Engineer: The target is a ParB/Sulfiredoxin domain-containing protein from Bacillota.

Target sequence: MRVQQVDIEEIIFIKKDYRKSMYESIKRIGLSFPIKVVIEDGKYYCQDGHKRLSAIMDMKEEEIYFKRRKINIIVMNNGNSRSNDCWRSKNMH

Starting minibinder sequence: QSIVEKSIEELDKEFDFENINEKSLKELIIRYAKIVPKYPEHSSEFSVKFFVFLVEKLEKLGPKGEKLIESLLSRSDEYEELKEEIEKALQ

In silico complex, binder last:
């Protein structure tokens, strides 16, 4: 498995609620683990990490956002699981 | 050798990866979560190198290791929330 770094705006994910503790920890020291994605049609689709990405997107008006928007990802080979994440919904960011 | 690499070497010495299971993997992640806040300027490097280190160790176990990797990724939100609690306890 390889870890890559991409801008959060390159990742398609579903906006979800998150705990304040997650927001504060990510804001202070960043993510602990890469975000799980698949590549479809040349785009990165989040498979796991929607809450973490939601928290970072809510930091857009803060100066720390310029550091936190750089997302470490891991690309998974998962050609049959699109329905599990519902990432094709019209509520995607 | 960077502080991140030294920290990971210490974790490597501390844990028995040949016999690792869900419980001891959680213990390793808790230990890791106690280290990272000490070096917040290195957090991005920690996340990459620690993850690569874990994957390399677990892949050696074959399918059982792959299941542990998937378990880790599926619980990542839980561990992010725990990280805040651990940071508070260290102050």
């Amino acid at each position: 498995m390889r870890v890559q770094q991409v801008d959060i705006e390159e990742i398609i994910f579903i906006k979800k609620d998150y705990r304040k503790s997650m927001y504060e920890s990510i804001k202070r020291i960043g993510l602990s683990f890469p975000i799980k994605v698949v590549i479809e049609d040349g785009k990165y689709y989040c498979q796991d990490g929607h809450k973490r990405l939601s928290a970072i997107m809510d930091m857009k008006e803060e100066e720390i956002y310029f550091k936190r928007r750089k997302i470490n990802i891991i690309v998974m080979n998962n050609g049959n699981s699109r329905s599990n994440d519902c990432w094709r919904s019209k509520n995607m960011h | 050798q960077s502080i991140v690499e030294k920290s990971i070497e210490e974790l490597d010495k501390e844990f028995d990866f040949e016999n690792i299971n869900e419980k001891s993997l959680k213990e390793l992640i808790i230990r890791y979560a106690k280290i990272v806040p000490k070096y917040p300027e290195h957090s991005s490097e920690f996340s990459v190198k620690f993850f690569v280190f874990l994957v390399e160790k677990l892949e050696k176990l074959g399918p059982k290791g792959e299941k542990l990797i998937e378990s880790l990724l599926s619980r990542s939100d839980e561990y992010e929330e725990l990280k805040e609690e651990i940071e508070k306890a260290l102050q």

Analyst: All structures and changes in binding here are predictions, not measurements.

Engineer: The first trial is E81Q, in helix 4 of the binder. What does it do?

Analyst: It is expected to make little difference. E81 forms a salt bridge with target R19 and rests against R19 and M22, whereas the neutral glutamine only grazes R19. That charge pair appears dispensable, and the starting sequence remains the working design.

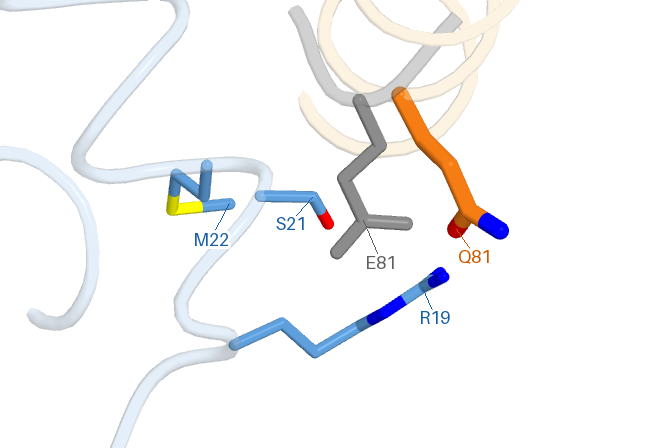
Close-up of E81Q with target R19, S21 and M22, showing the old side chain in gray, the new one in orange and target residues in blue. Each close-up shows one of several predicted models, with close polar atoms joined by dashes; the text goes by what most predictions agree on, which may be fewer bonds.

Engineer: What about E87L, farther along that helix?

Analyst: Predicted binding stays about level, so the mutation is not kept. Glutamate lies against target R28 and I29 and pairs with the arginine's charge, while leucine hardly reaches either. Binder V36 and S76 gain contacts with target I29 and F33, respectively, which may offset the loss.

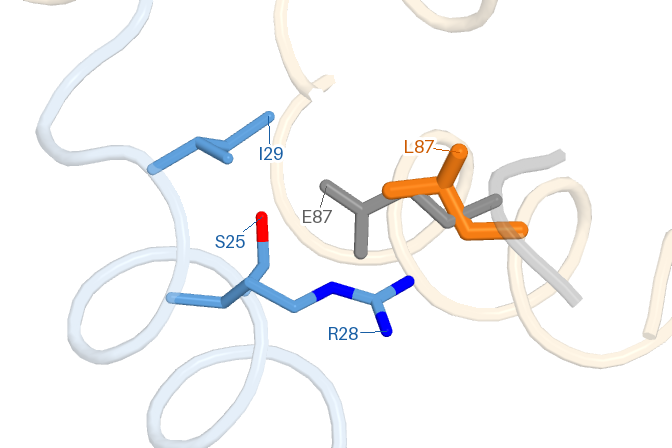
E87L beside target S25, R28 and I29.

Engineer: And E87Q at the same position?

Analyst: Again, no real change is expected. Glutamine keeps roughly the shape of glutamate but loses the salt bridge, and only brushes target R28. Both replacements suggest that this design can do without the charge. The working design stays as it is.

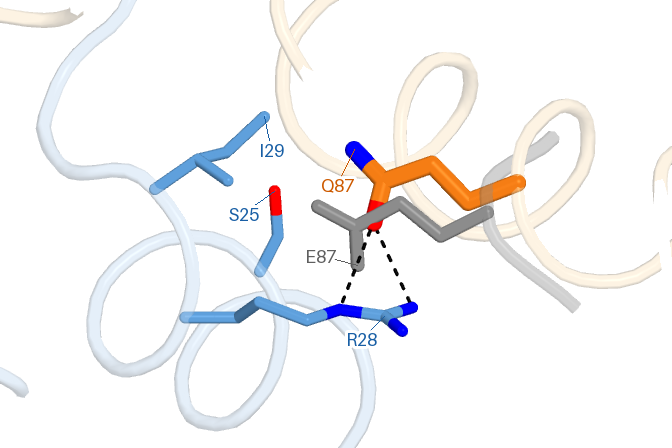
E87Q with target S25, R28 and I29.

Engineer: How does L73Y, also in helix 4, fare?

Analyst: It is expected neither to help nor to hurt. Leucine skims target K36 and D48, and the larger tyrosine reaches target W87. Other contacts come and go, including a lost hydrogen bond from binder S47 to target N72. The exchange seems even, and leucine stays.

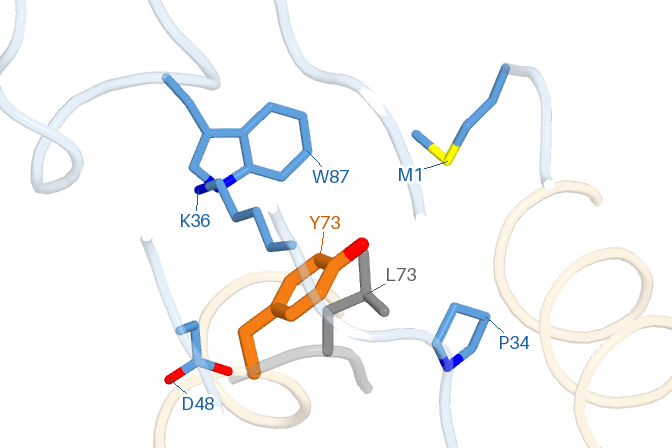
L73Y with target M1, P34, K36, D48 and W87.

Engineer: The next trial combines V52Y in helix 3 with S76M in helix 4. What happens?

Analyst: The pair is expected to help greatly. V52 has no lasting target contact, but tyrosine lies against target R2 and V3 and hydrogen bonds to the V3 backbone. S76 only grazes target F33, D48 and R52, while the longer, nonpolar methionine settles against F33, P34, K36 and I74. Covering more target surface plausibly explains the gain, though this trial cannot divide the credit. Both mutations enter the working design.

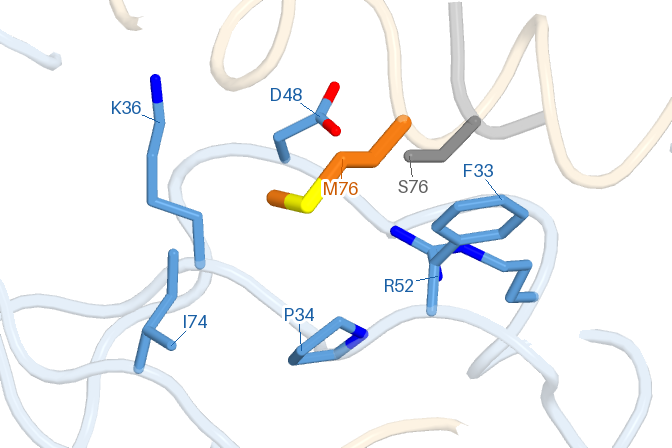
S76M among target F33, P34, K36, D48, R52 and I74.

Engineer: On that background, what does A33L in helix 2 do?

Analyst: It is expected to help, and it is carried forward. Alanine makes no consistent contact, and leucine only just reaches target S32 and F33. Binder E80 also regains a hydrogen bond to target S32, and binder L73 meets the target's M76. The extra bulk may adjust how the helices sit, but its own light contact does not explain the gain.

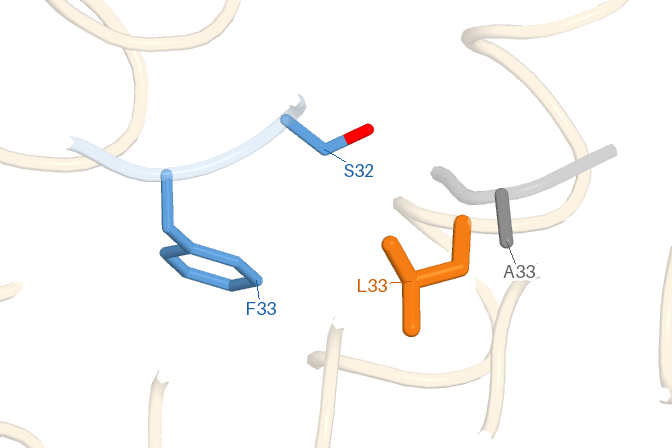
A33L near target S32 and F33.

Engineer: What about D77E together with E84F, both in helix 4?

Analyst: The prediction is essentially unchanged, so neither is kept. The longer E77 retains the salt bridge to target R52 and adds hydrogen bonds to the K51 and R52 backbone, while remaining near the like charge of target D48. F84 still touches target S21 but gives up glutamate's hydrogen bonds to S21 and the M22 backbone. A gain may cancel a loss, or both may matter little.

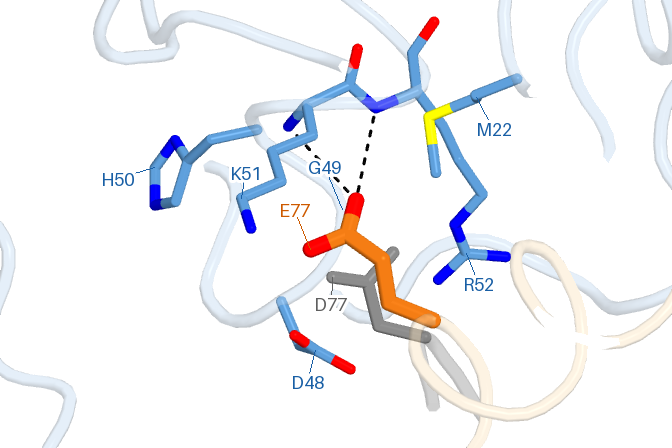
D77E with target M22, D48, G49, H50, K51 and R52.

Engineer: What comes of L72Y in helix 4?

Analyst: This mutation is expected to help, and it joins the working design. Leucine scarcely reaches target F33, whereas tyrosine rests against it. A broad aromatic ring is a plausible partner for that phenylalanine. Binder L33 also closes in on target F33, and binder S44 gains a hydrogen bond to target Q5, so the benefit may extend beyond the ring itself.

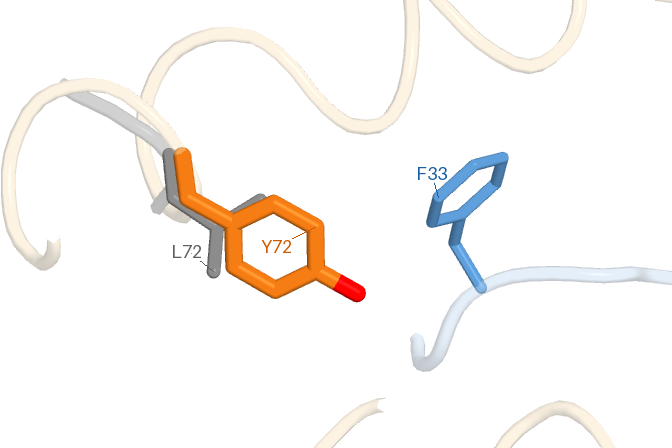
L72Y beside target F33.

Engineer: And S43M, in helix 3?

Analyst: That is expected to hurt, so serine stays. S43 hydrogen bonds to the backbone of target I29. Methionine touches target I29, L31 and S32, but has no hydroxyl to make that bond. This spot seems to suit a small polar group better than added nonpolar bulk.

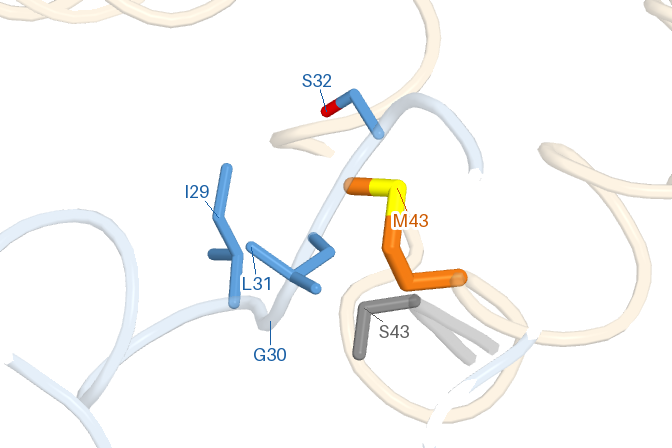
S43M with target I29, G30, L31 and S32.

Engineer: Back at binder position 73, what does L73I do?

Analyst: No appreciable change is predicted. Leucine contacts target M1, and isoleucine adds the target's K36, I74 and M76. Both hydrogen bond through their backbone to target K36. Meanwhile, binder S47 loses its bond to target N72. As with tyrosine here, new contacts bring no clear benefit, and the working design keeps leucine.

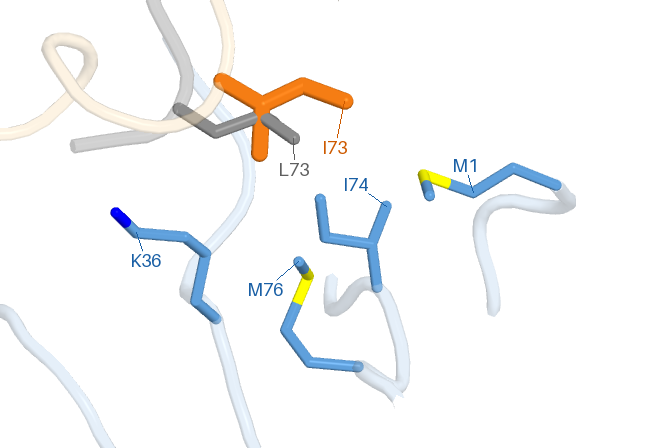
L73I with target M1, K36, I74 and M76.

Engineer: How do Y32S and P37Y fare together in helix 2?

Analyst: They are expected to hurt badly, and neither is adopted. Binder Y32 lies over target S32 and F33 and hydrogen bonds to the S32 backbone, all of which serine gives up. At binder position 37, tyrosine keeps proline's contact with target I29 and adds a hydrogen bond to target S25. Losing the ring beside F33 is a plausible cause, but replacing proline could also alter the helix, and the effects are not separated.

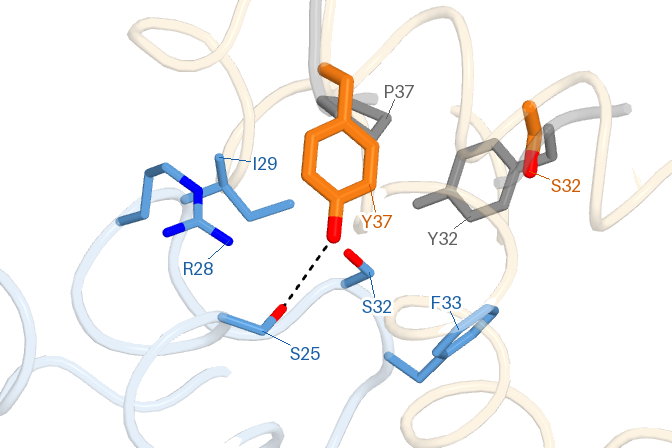
P37Y and Y32S with target S25, R28, I29, S32 and F33.

Engineer: What is the outcome for S47K in helix 3?

Analyst: It is expected to hurt a great deal. Serine sits against target S32 and F33 and hydrogen bonds to target N72. Lysine keeps those interactions and extends to target L31 and P34, but binder S44 loses its hydrogen bonds to target Q5 and N72. A long, charged side chain probably crowds this partly nonpolar site and is costly to bury. S47 is retained.

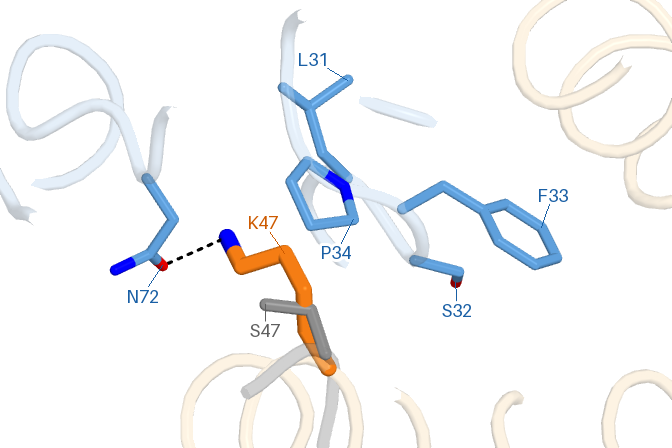
S47K among target L31, S32, F33, P34 and N72.

Engineer: What about P40D, in the loop between helices 2 and 3?

Analyst: The expectation is that it hurts, so proline remains. P40 lightly brushes target R28 and I29, while aspartate presses against I29 without forming a salt bridge to R28. Placing a charge against a nonpolar side chain may be unfavorable, and the loop may also miss proline's rigidity.

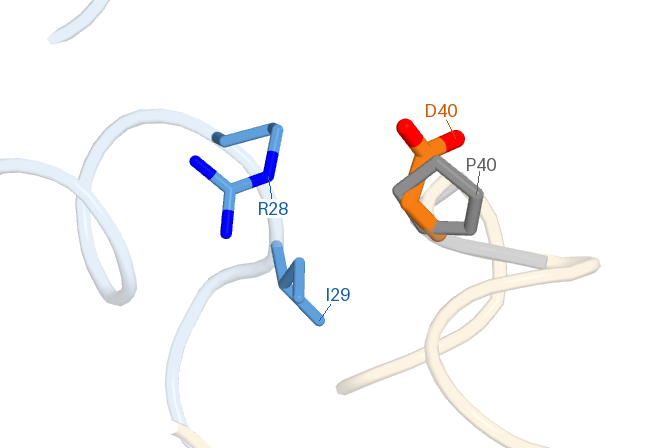
P40D near target R28 and I29.

Engineer: The next trial pairs M76S with E87L in helix 4. How does it compare?

Analyst: Together they are expected to hurt severely, and the binder is modelled in a different pose. M76 loses its contacts with target F33, P34, K36 and I74, leaving a serine that merely grazes target R28. L87 has no stable contact, where glutamate engages target S25, R28 and I29. E87L alone is about neutral in the starting design, but that is another background, so neither mutation can take all the blame. Both are set aside.

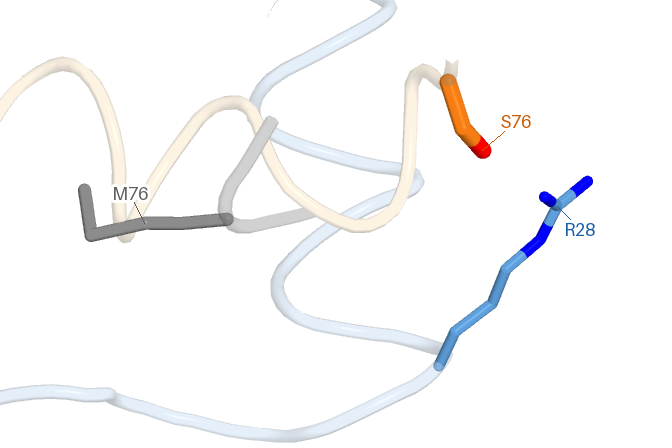
M76S with target R28, the old binder laid onto the new pose.

Engineer: What does Y72M do in helix 4?

Analyst: It is expected to hurt. Tyrosine leans on target F33, while methionine makes no sustained target contact. Binder F50 picks up contact with F33, apparently without making up the difference. Tyrosine is now favored over both leucine and methionine, which supports a role for its ring, and it stays.

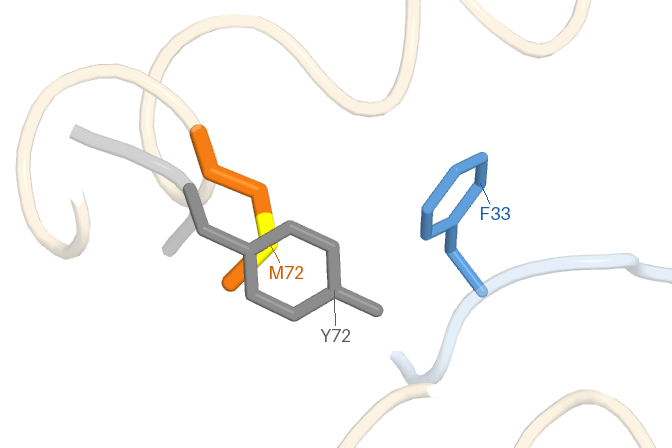
Y72M beside target F33.

Engineer: And V48F in helix 3 with K83I in helix 4?

Analyst: This combination is expected to hurt sharply and is not kept. Valine contacts target V3 and N72, but phenylalanine retains only V3. K83 hydrogen bonds to target S32 and the G30 backbone, whereas isoleucine offers just nonpolar contact with target I29. The lost bonds, a poor fit for the larger ring, or both could be responsible.

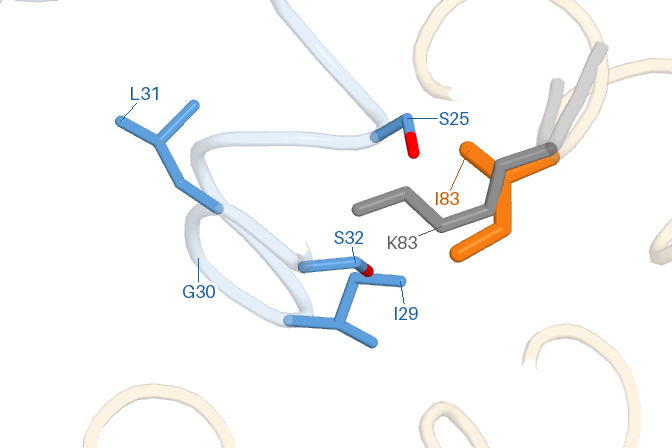
K83I with target S25, I29, G30, L31 and S32.

Engineer: What happens with M76G alone, in helix 4?

Analyst: Predicted binding is about the same, so the working design keeps methionine. Glycine gives up the side-chain contacts with target F33, P34, K36 and I74, but its backbone hydrogen bonds to target D48. Binder F51 and L73 gain contacts with target P34 and I74, respectively, and may compensate. Methionine therefore looks dispensable here, and losing its contacts is not enough to explain the result for M76S with E87L.

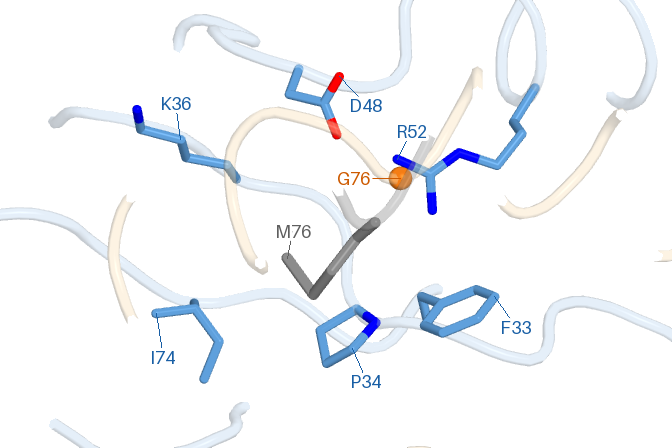
M76G among target F33, P34, K36, D48, R52 and I74.

Engineer: Which design comes out best overall?

Analyst: The one carrying A33L, V52Y, L72Y and S76M. It is predicted to bind far better than the starting design, and its interface is modelled with confidence.

Final sequence: QSIVEKSIEELDKEFDFENINEKSLKELIIRYLKIVPKYPEHSSEFSVKFFYFLVEKLEKLGPKGEKLIESYLSRMDEYEELKEEIEKALQ

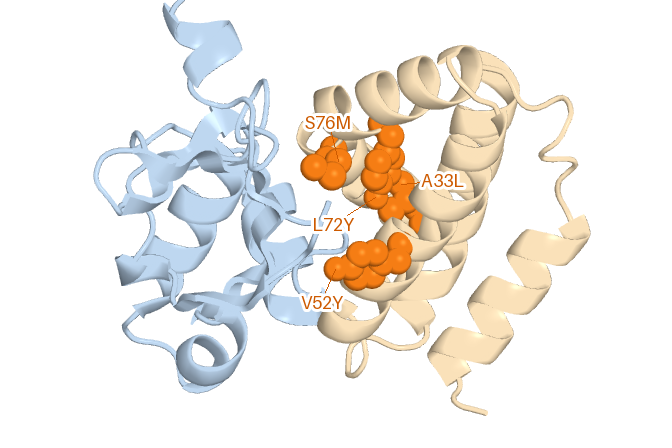
The whole final complex, with the target in pale blue, the binder in pale orange and side chains that differ from the start as orange spheres.

Engineer: What does this target want from a binder?

Analyst: The predictions favor aromatic and nonpolar side chains around target F33. Binder Y72 and L33 have support from single mutations, while the case for Y32 rests on a paired trial. They also favor Y52, against target R2 and V3, together with binder M76, although glycine does about as well at 76.

Along target I29 to S32 and at N72, the predictions favor well-placed hydrogen bonds: small serines at binder positions 43 and 47 and, less certainly, lysine at 83. Binder position 73 accepts several bulky residues, and the salt bridges from 81 and 87 each appear optional in the starting design.

They disfavor methionine at binder positions 43 and 72, lysine at 47 and aspartate in place of the loop proline at 40, as well as the pairs Y32S with P37Y, V48F with K83I, and M76S with E87L. Overall, they favor added bulk that reaches uncovered target surface while leaving the nearby hydrogen bonds intact.